Client: The target is an ANR family transcriptional regulator from Enterobacterales.

Its sequence is: MAFINNDSPLYFRAARDAIRLEQAGKYFEAATAWLQAHRLARTRNNQIWSERRSDFCMKQLKREMYKGTSNEQST

The starting nanobody is: QWQLVESGGGLVQAGGSLRLSCTASGFTFSDAIMGWYRQTAGNEREWVAFILDDGSTKYADSVKGRFTISRDNAKNTVYLQMNSLKPEDTAVYYCAAAAGKYRRSSWGQGTPVTVSS

Computed backbone of the complex, before any changes:
Amino acid sequence: MAFINNDSPLYFRAARDAIRLEQAGKYFEAATAWLQAHRLARTRNNQIWSERRSDFCMKQLKREMYKGTSNEQST
Amino acid sequence: QWQLVESGGGLVQAGGSLRLSCTASGFTFSDAIMGWYRQTAGNEREWVAFILDDGSTKYADSVKGRFTISRDNAKNTVYLQMNSLKPEDTAVYYCAAAAGKYRRSSWGQGTPVTVSS
């Protein structure tokens, strides 16, 4: 058996929350949840995955901000 | 540890103004995306505004033209200037930060704002 095959329940809870937020399009909240999962991750695969998902969410947030710039209206 | 401390909340009459501040410690502020959220009892947090590391801003439709987010990187502080306040702006306001470069994020503890008629 590999020495670190599984991650903690805390990692999986944080990752599950991050997935829910990401699927809801709440990219800033998802990015913060992925960064929390990254801190809790024990395995290299989960460290890499959570980091990549956080980066994806941060990119999506910026994309959403720039996509609306020319259409942004003062209320 | 990254810490965010909000201040500037309080009681204000409708039509009035408040300026919220959020000071960050324990990280390099200039690389962070900063945001403001608000929450009323029994509801999920609602996004209010973002300011990117390059200074670009975006606002929720409900606050456009009334609220202004800004940042002072030298003071590690983000501000929310709230003008023309309405009773529906009553909430606990939370500051949030994320910096993917440092794999760090944080949420503040919140500052209550009450707008009375």

Consultant: All structures here, and all judgments of whether a mutation helps, harms or preserves binding, are computed rather than measured.

Client: Numbering sequentially along each chain, what does S105R in the binder's CDR3 do?

Consultant: It is expected to reduce affinity sharply relative to the start. Ser105 rests against the target's Thr32 and Leu35 and hydrogen-bonds to the Thr32 backbone. The arginine design cannot be placed reliably, but a long, charged side chain probably fits poorly where a small hydroxyl approaches the helix so closely.

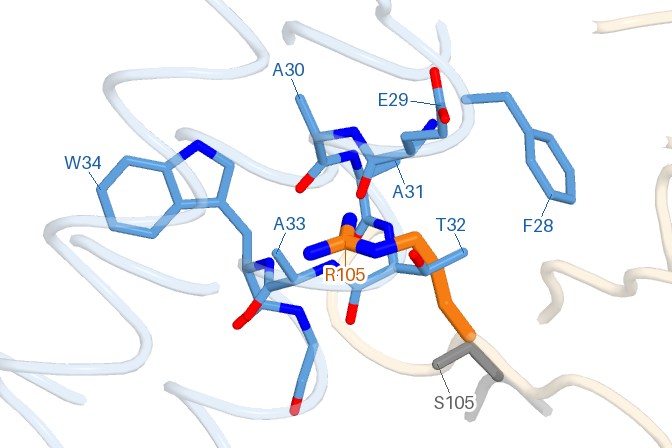
S105R is laid onto the earlier pose, with the old side chain gray, the new one orange and target residues Phe28 through Leu35 blue. Each close-up shows one of several predicted models, with close polar atoms joined by dashes; the text counts only contacts that most of the models share.

Client: What about I33V in CDR1?

Consultant: Affinity is expected to drop. The binder's Ile33 lies against a largely nonpolar target patch formed by Phe28, Met58, Leu61 and Lys62. The pose with valine is uncertain, though being a carbon shorter, it may fill that space less well.

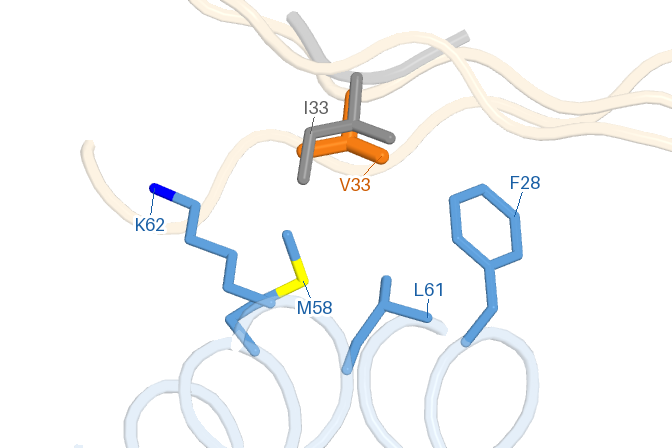
I33V is shown with target residues Phe28, Met58, Leu61 and Lys62.

Client: How does A99I in CDR3 fare?

Consultant: This mutation is expected to reduce affinity, so the start remains the best design so far. The binder's Ala99 only grazes the target's Met58, and isoleucine yields no dependable model of the complex. Such limited contact does not explain the loss.

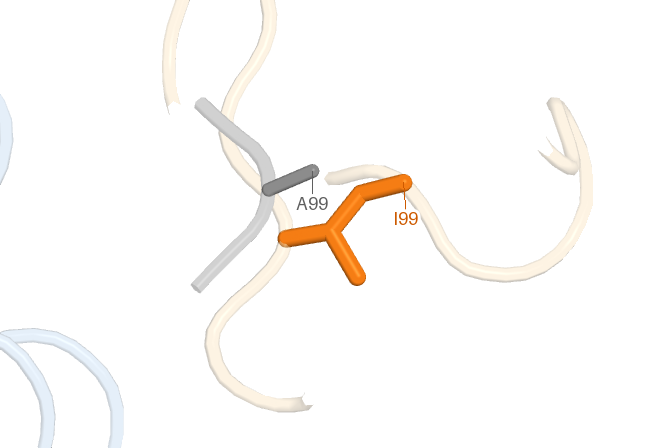
A99I is shown with no target residue close enough to be drawn.

Client: Back in CDR1, what happens with I33Y?

Consultant: Tyrosine is expected to enhance affinity, and it is carried forward. It keeps isoleucine's contacts with the target's Phe28, Met58 and Leu61, but not Lys62. Elsewhere, the binder's Trp107 trades target Phe28 for Thr32, and its Leu52 leaves target Tyr66. Taken with the valine result, this suggests that the patch favors a larger side chain with a broad packing surface.

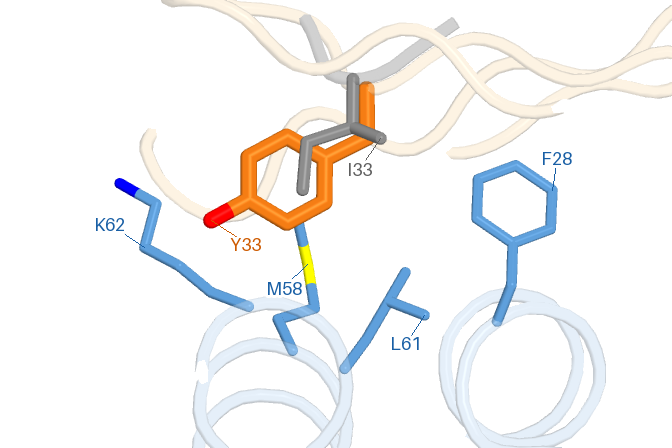
I33Y appears beside target residues Phe28, Met58, Leu61 and Lys62.

Client: Suppose that design takes L52F in CDR2, with R103K and R104V in CDR3.

Consultant: Together they are expected to reduce affinity greatly. Beforehand, the binder's Leu52 sits against target Lys62 and Met65, and its Arg104 brushes target Leu35. Its Arg103 meets the target's Leu35, His38 and Glu51, forming salt bridges with Glu51 and Asp55. The new arrangement is unclear, and this design alone cannot assign blame to any one mutation.

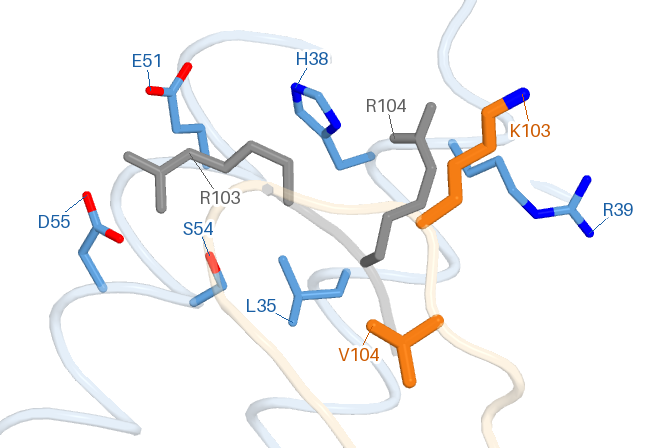
R103K and R104V are laid onto the earlier pose near target residues Leu35, His38, Arg39, Glu51 and Asp55.

Client: And L52F by itself?

Consultant: A large reduction in affinity is expected here too, so L52F could account for the previous result, although that does not clear its companions. No trustworthy pose emerges. Leucine's branched shape may nestle against the target's Lys62 and Met65 in a way that a flat ring cannot.

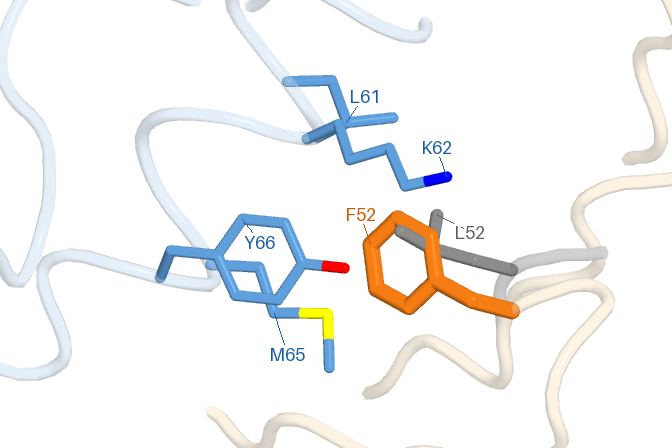
L52F is shown with target residues Leu61, Lys62, Met65 and Tyr66.

Client: What does removing a CDR3 side chain with R104G do?

Consultant: It is expected to leave affinity about the same, and it is not kept. In place of arginine's faint contact with target Leu35, the glycine backbone hydrogen-bonds to target Arg39, and the pose shifts. The binder's Tyr33 gains a hydrogen bond to the target's Met58 backbone and contact with Lys62, while its Leu52 reaches target Leu61. However, binder Glu44 and Arg103 lose their salt bridges to target Lys26 and Glu51, respectively. The gains and losses plausibly cancel.

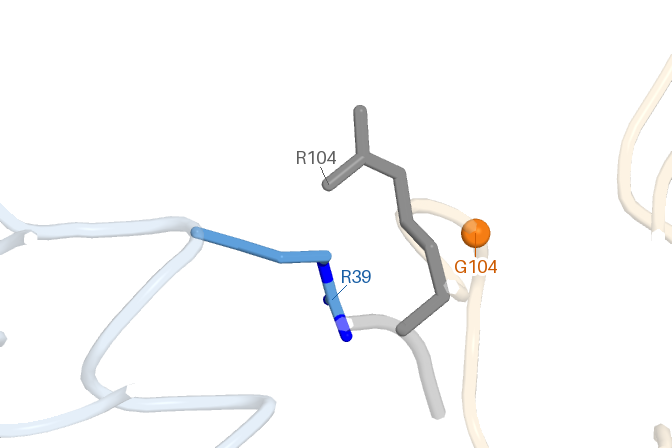
R104G is shown near target Arg39, with the old binder laid onto the new pose.

Client: How about D54S in CDR2?

Consultant: Predicted affinity falls steeply. The binder's Asp54 hydrogen-bonds to the target's Tyr66, whereas the serine design has no reliable placement. Serine is shorter and uncharged, so it may be a poor substitute for a carboxylate accepting a bond from the tyrosine hydroxyl.

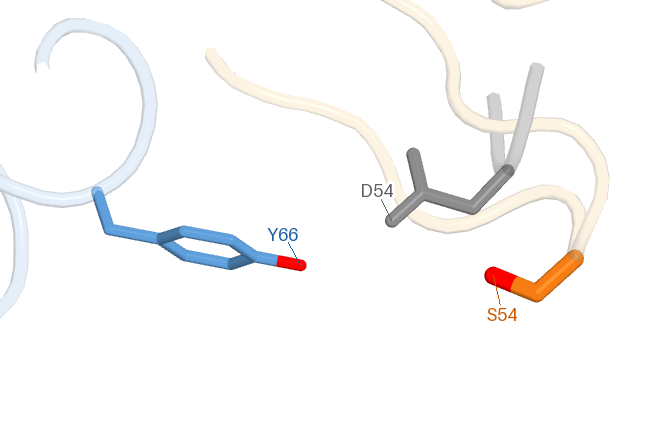
D54S appears beside target Tyr66.

Client: And F50I, also in CDR2?

Consultant: This is expected to enhance affinity, so it joins I33Y in the best design so far. Isoleucine touches the same target residues as phenylalanine, namely Phe28, Leu61 and Met65, while the binder's Ala98 loses contact with target Phe28. The contacts do not explain the gain, though a smaller hydrophobic side chain may settle more comfortably here.

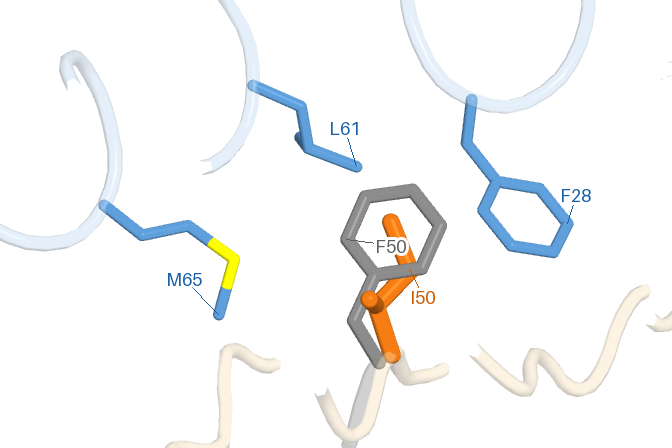
F50I is shown with target residues Phe28, Leu61 and Met65.

Client: What comes of combining L52M in CDR2 with G100W and R103K in CDR3?

Consultant: The combination is expected to reduce affinity severely. It alters the binder's Leu52, which lies against target Lys62 and Met65, and its Arg103, which meets target His38 and pairs with Glu51. It also adds a bulky ring where binder Gly100 skims target Leu35 and Met58. The resulting pose is unresolved, and any of these changes could contribute.

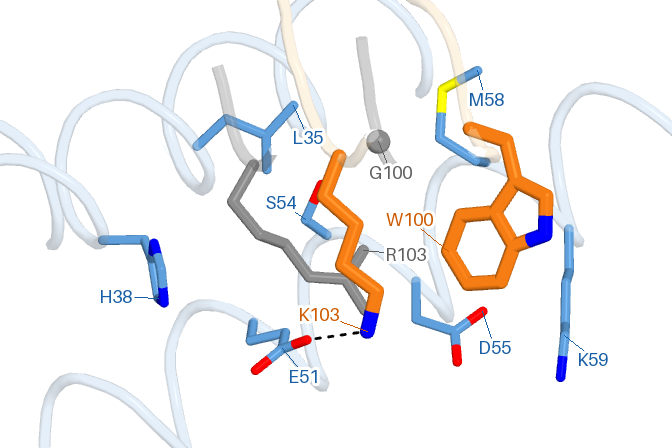
R103K and G100W are shown with target residues including Leu35, His38, Glu51 and Met58.

Client: What if the only mutation is L52T?

Consultant: Much lower affinity is expected. Threonine still reaches the target's Met65 but loses leucine's contact with Lys62. A shorter, more polar side chain probably cannot cover both the methionine and the hydrocarbon stem of the lysine.

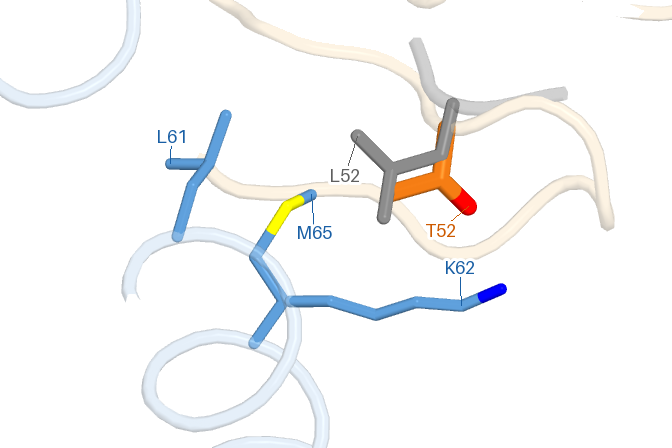
L52T appears with target residues Leu61, Lys62 and Met65.

Client: And G100V alone, in CDR3?

Consultant: That is also expected to reduce affinity substantially. Glycine lightly touches the target's Leu35 and Met58, while valine presses against Met58, and binder Ala98 regains target Phe28. Yet the salt bridge between binder Asp53 and target Lys62 disappears. The extra packing may come at the cost of a loop shape that glycine permits.

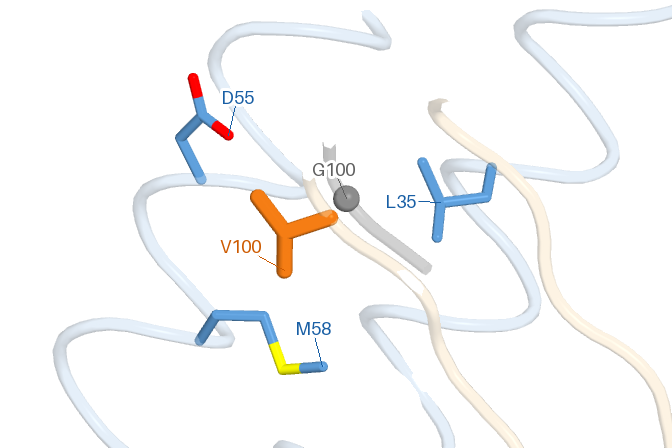
G100V is shown with target residues Leu35, Asp55 and Met58.

Client: How does a design with T57I in CDR2 plus A99S and R103L in CDR3 compare?

Consultant: It is expected to enhance affinity, and all three mutations enter the best design so far. The binder's Leu103 gives up arginine's salt bridge to target Glu51, but still lies against His38 and Glu51 and adds Leu35. Binder Ile57, like threonine, only brushes target Met65, and binder Ser99 grazes target Met58 as well as Leu35. The binder's Asp54 also gains a salt bridge with target Lys62. Nonpolar packing at position 103 is a plausible contributor, but no design isolates it.

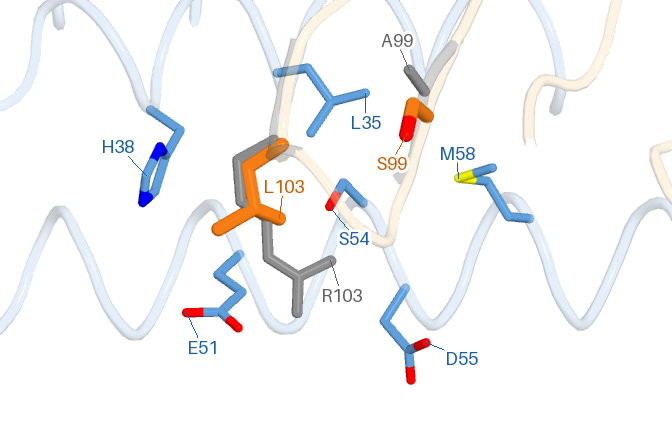
R103L and A99S appear with target residues including Leu35, His38, Glu51 and Met58.

Client: From there, what about G35Q in CDR1 with L52Y and I57L in CDR2?

Consultant: A major loss of affinity is expected. The binder's Gly35 and Ile57 make only marginal contact with target Phe28 and Met65, respectively, whereas its Leu52 now fits against target Leu61, Lys62 and Met65. The new contacts cannot be established. Tyrosine may share phenylalanine's difficulty at position 52, but the other mutations could matter too.

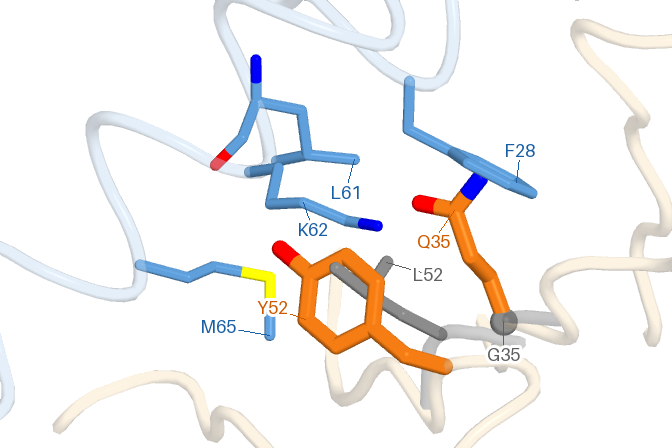
L52Y and G35Q are laid onto the earlier pose beside target residues Phe28, Leu61, Lys62 and Met65.

Client: What does L52W do on its own?

Consultant: Tryptophan is expected to reduce affinity drastically. No convincing pose shows what replaces leucine's packing against the target's Leu61, Lys62 and Met65. Since both larger rings and the smaller threonine fare poorly, this spot seems to select for leucine's size and shape.

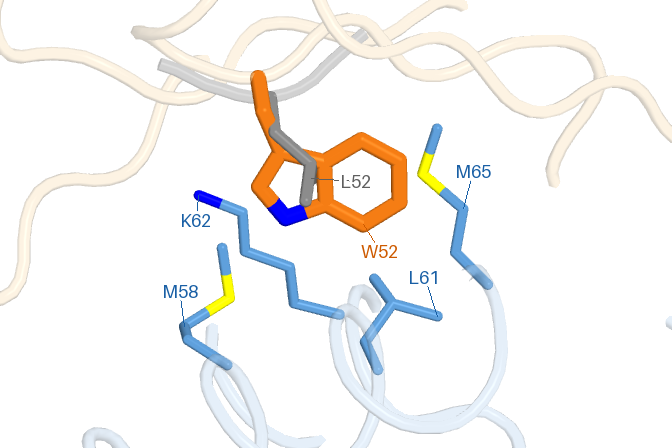
L52W is shown with target residues Met58, Leu61, Lys62 and Met65.

Client: And S105W in CDR3?

Consultant: Affinity is expected to decline. Tryptophan keeps contact with the target's Thr32 and Leu35 and extends to Gln36 and Arg39, but loses serine's hydrogen bond to the Thr32 backbone. Binder Ala98 gains target Phe28, while binder Leu103 and Arg104 part from target His38 and Arg39, respectively. Broader contact apparently does not make up for losing a small hydrogen-bonding residue, which also fits S105R.

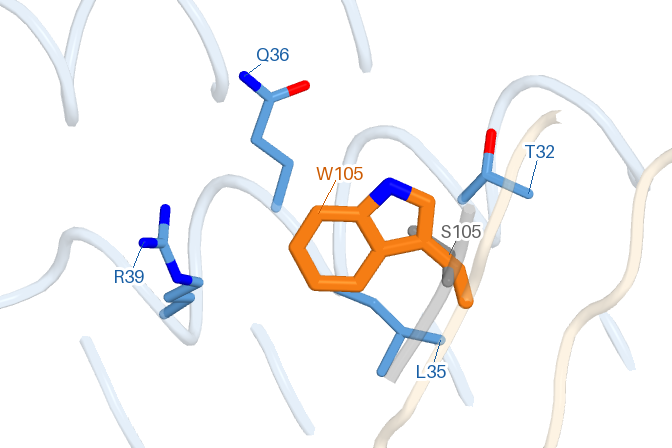
S105W appears with target residues Thr32, Leu35, Gln36 and Arg39.

Client: What about G35Q, D54E and L103F, one in each CDR?

Consultant: This set is expected to reduce affinity markedly. Every mutation adds bulk to the binder: at Gly35 beside target Phe28, at Asp54 where it bonds with target Lys62 and Tyr66, and at Leu103 against target Leu35, His38 and Glu51. Crowding is possible, but the modelled complex is too uncertain to locate it, and the effects cannot be separated.

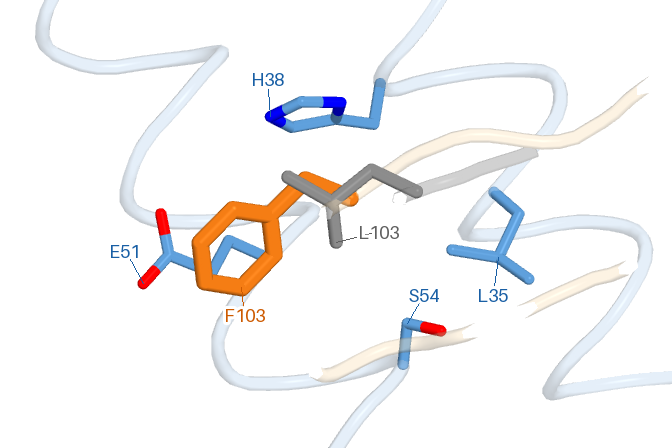
L103F is shown with target residues Leu35, His38, Glu51 and Ser54.

Client: How does L103M in CDR3 fare?

Consultant: Expected affinity is essentially unchanged, so leucine stays. Methionine covers the same target residues, Leu35, His38 and Glu51. The target's Lys62 gains contact with binder Tyr33 and loses its salt bridge to binder Asp54. Either of these similarly sized nonpolar side chains appears to suit the position.

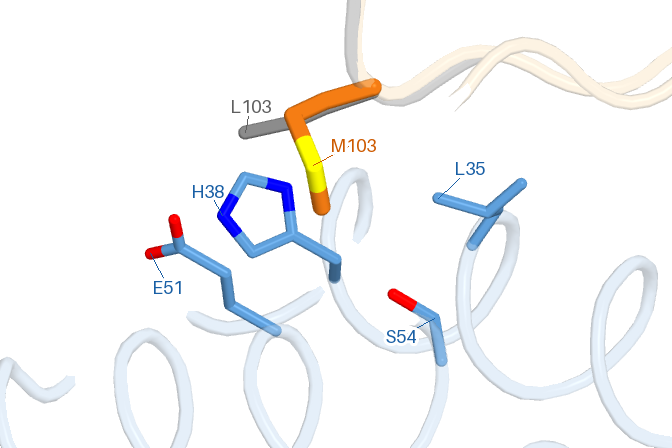
L103M appears with target residues Leu35, His38, Glu51 and Ser54.

Client: Which design ranks highest overall?

Consultant: The one carrying I33Y, F50I, T57I, A99S and R103L. Its predicted affinity is far better than the start's, and its interface is modelled with confidence.

Its sequence is: QWQLVESGGGLVQAGGSLRLSCTASGFTFSDAYMGWYRQTAGNEREWVAIILDDGSIKYADSVKGRFTISRDNAKNTVYLQMNSLKPEDTAVYYCAAASGKYLRSSWGQGTPVTVSS

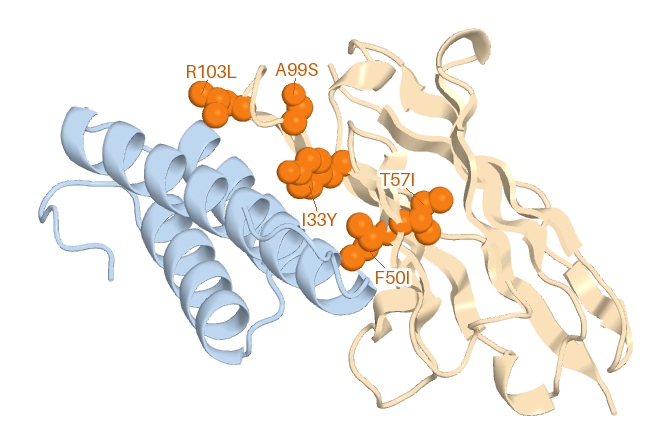
The whole complex shows the target in pale blue and the binder in pale orange, with side chains that differ from the start as orange spheres.

Client: So what does this target want from a binder?

Consultant: The predictions favor closely fitted hydrophobic cover for the helical surface formed by the target's Phe28, Met58, Leu61, Lys62 and Met65. On the binder, that means tyrosine at 33, isoleucine at 50 and especially leucine at 52. Framework residues Tyr37 and Trp107 extend the cover around target Glu29, and leucine or methionine at binder position 103 suits target Leu35, His38 and Glu51.

Around that core, they favor acidic binder residues facing the target's basic ones: Glu44 with target Arg20 and Lys26, and Asp53 and Asp54 with target Lys62. They also favor keeping the hydrogen bonds from binder Asp54 to target Tyr66 and from binder Ser105 to the target's Thr32 backbone.

The binder changes they disfavor are valine at 33, aromatic rings or threonine at 52, serine at 54, and bulky side chains at 99, 100 or 105, even where these touch more of the target.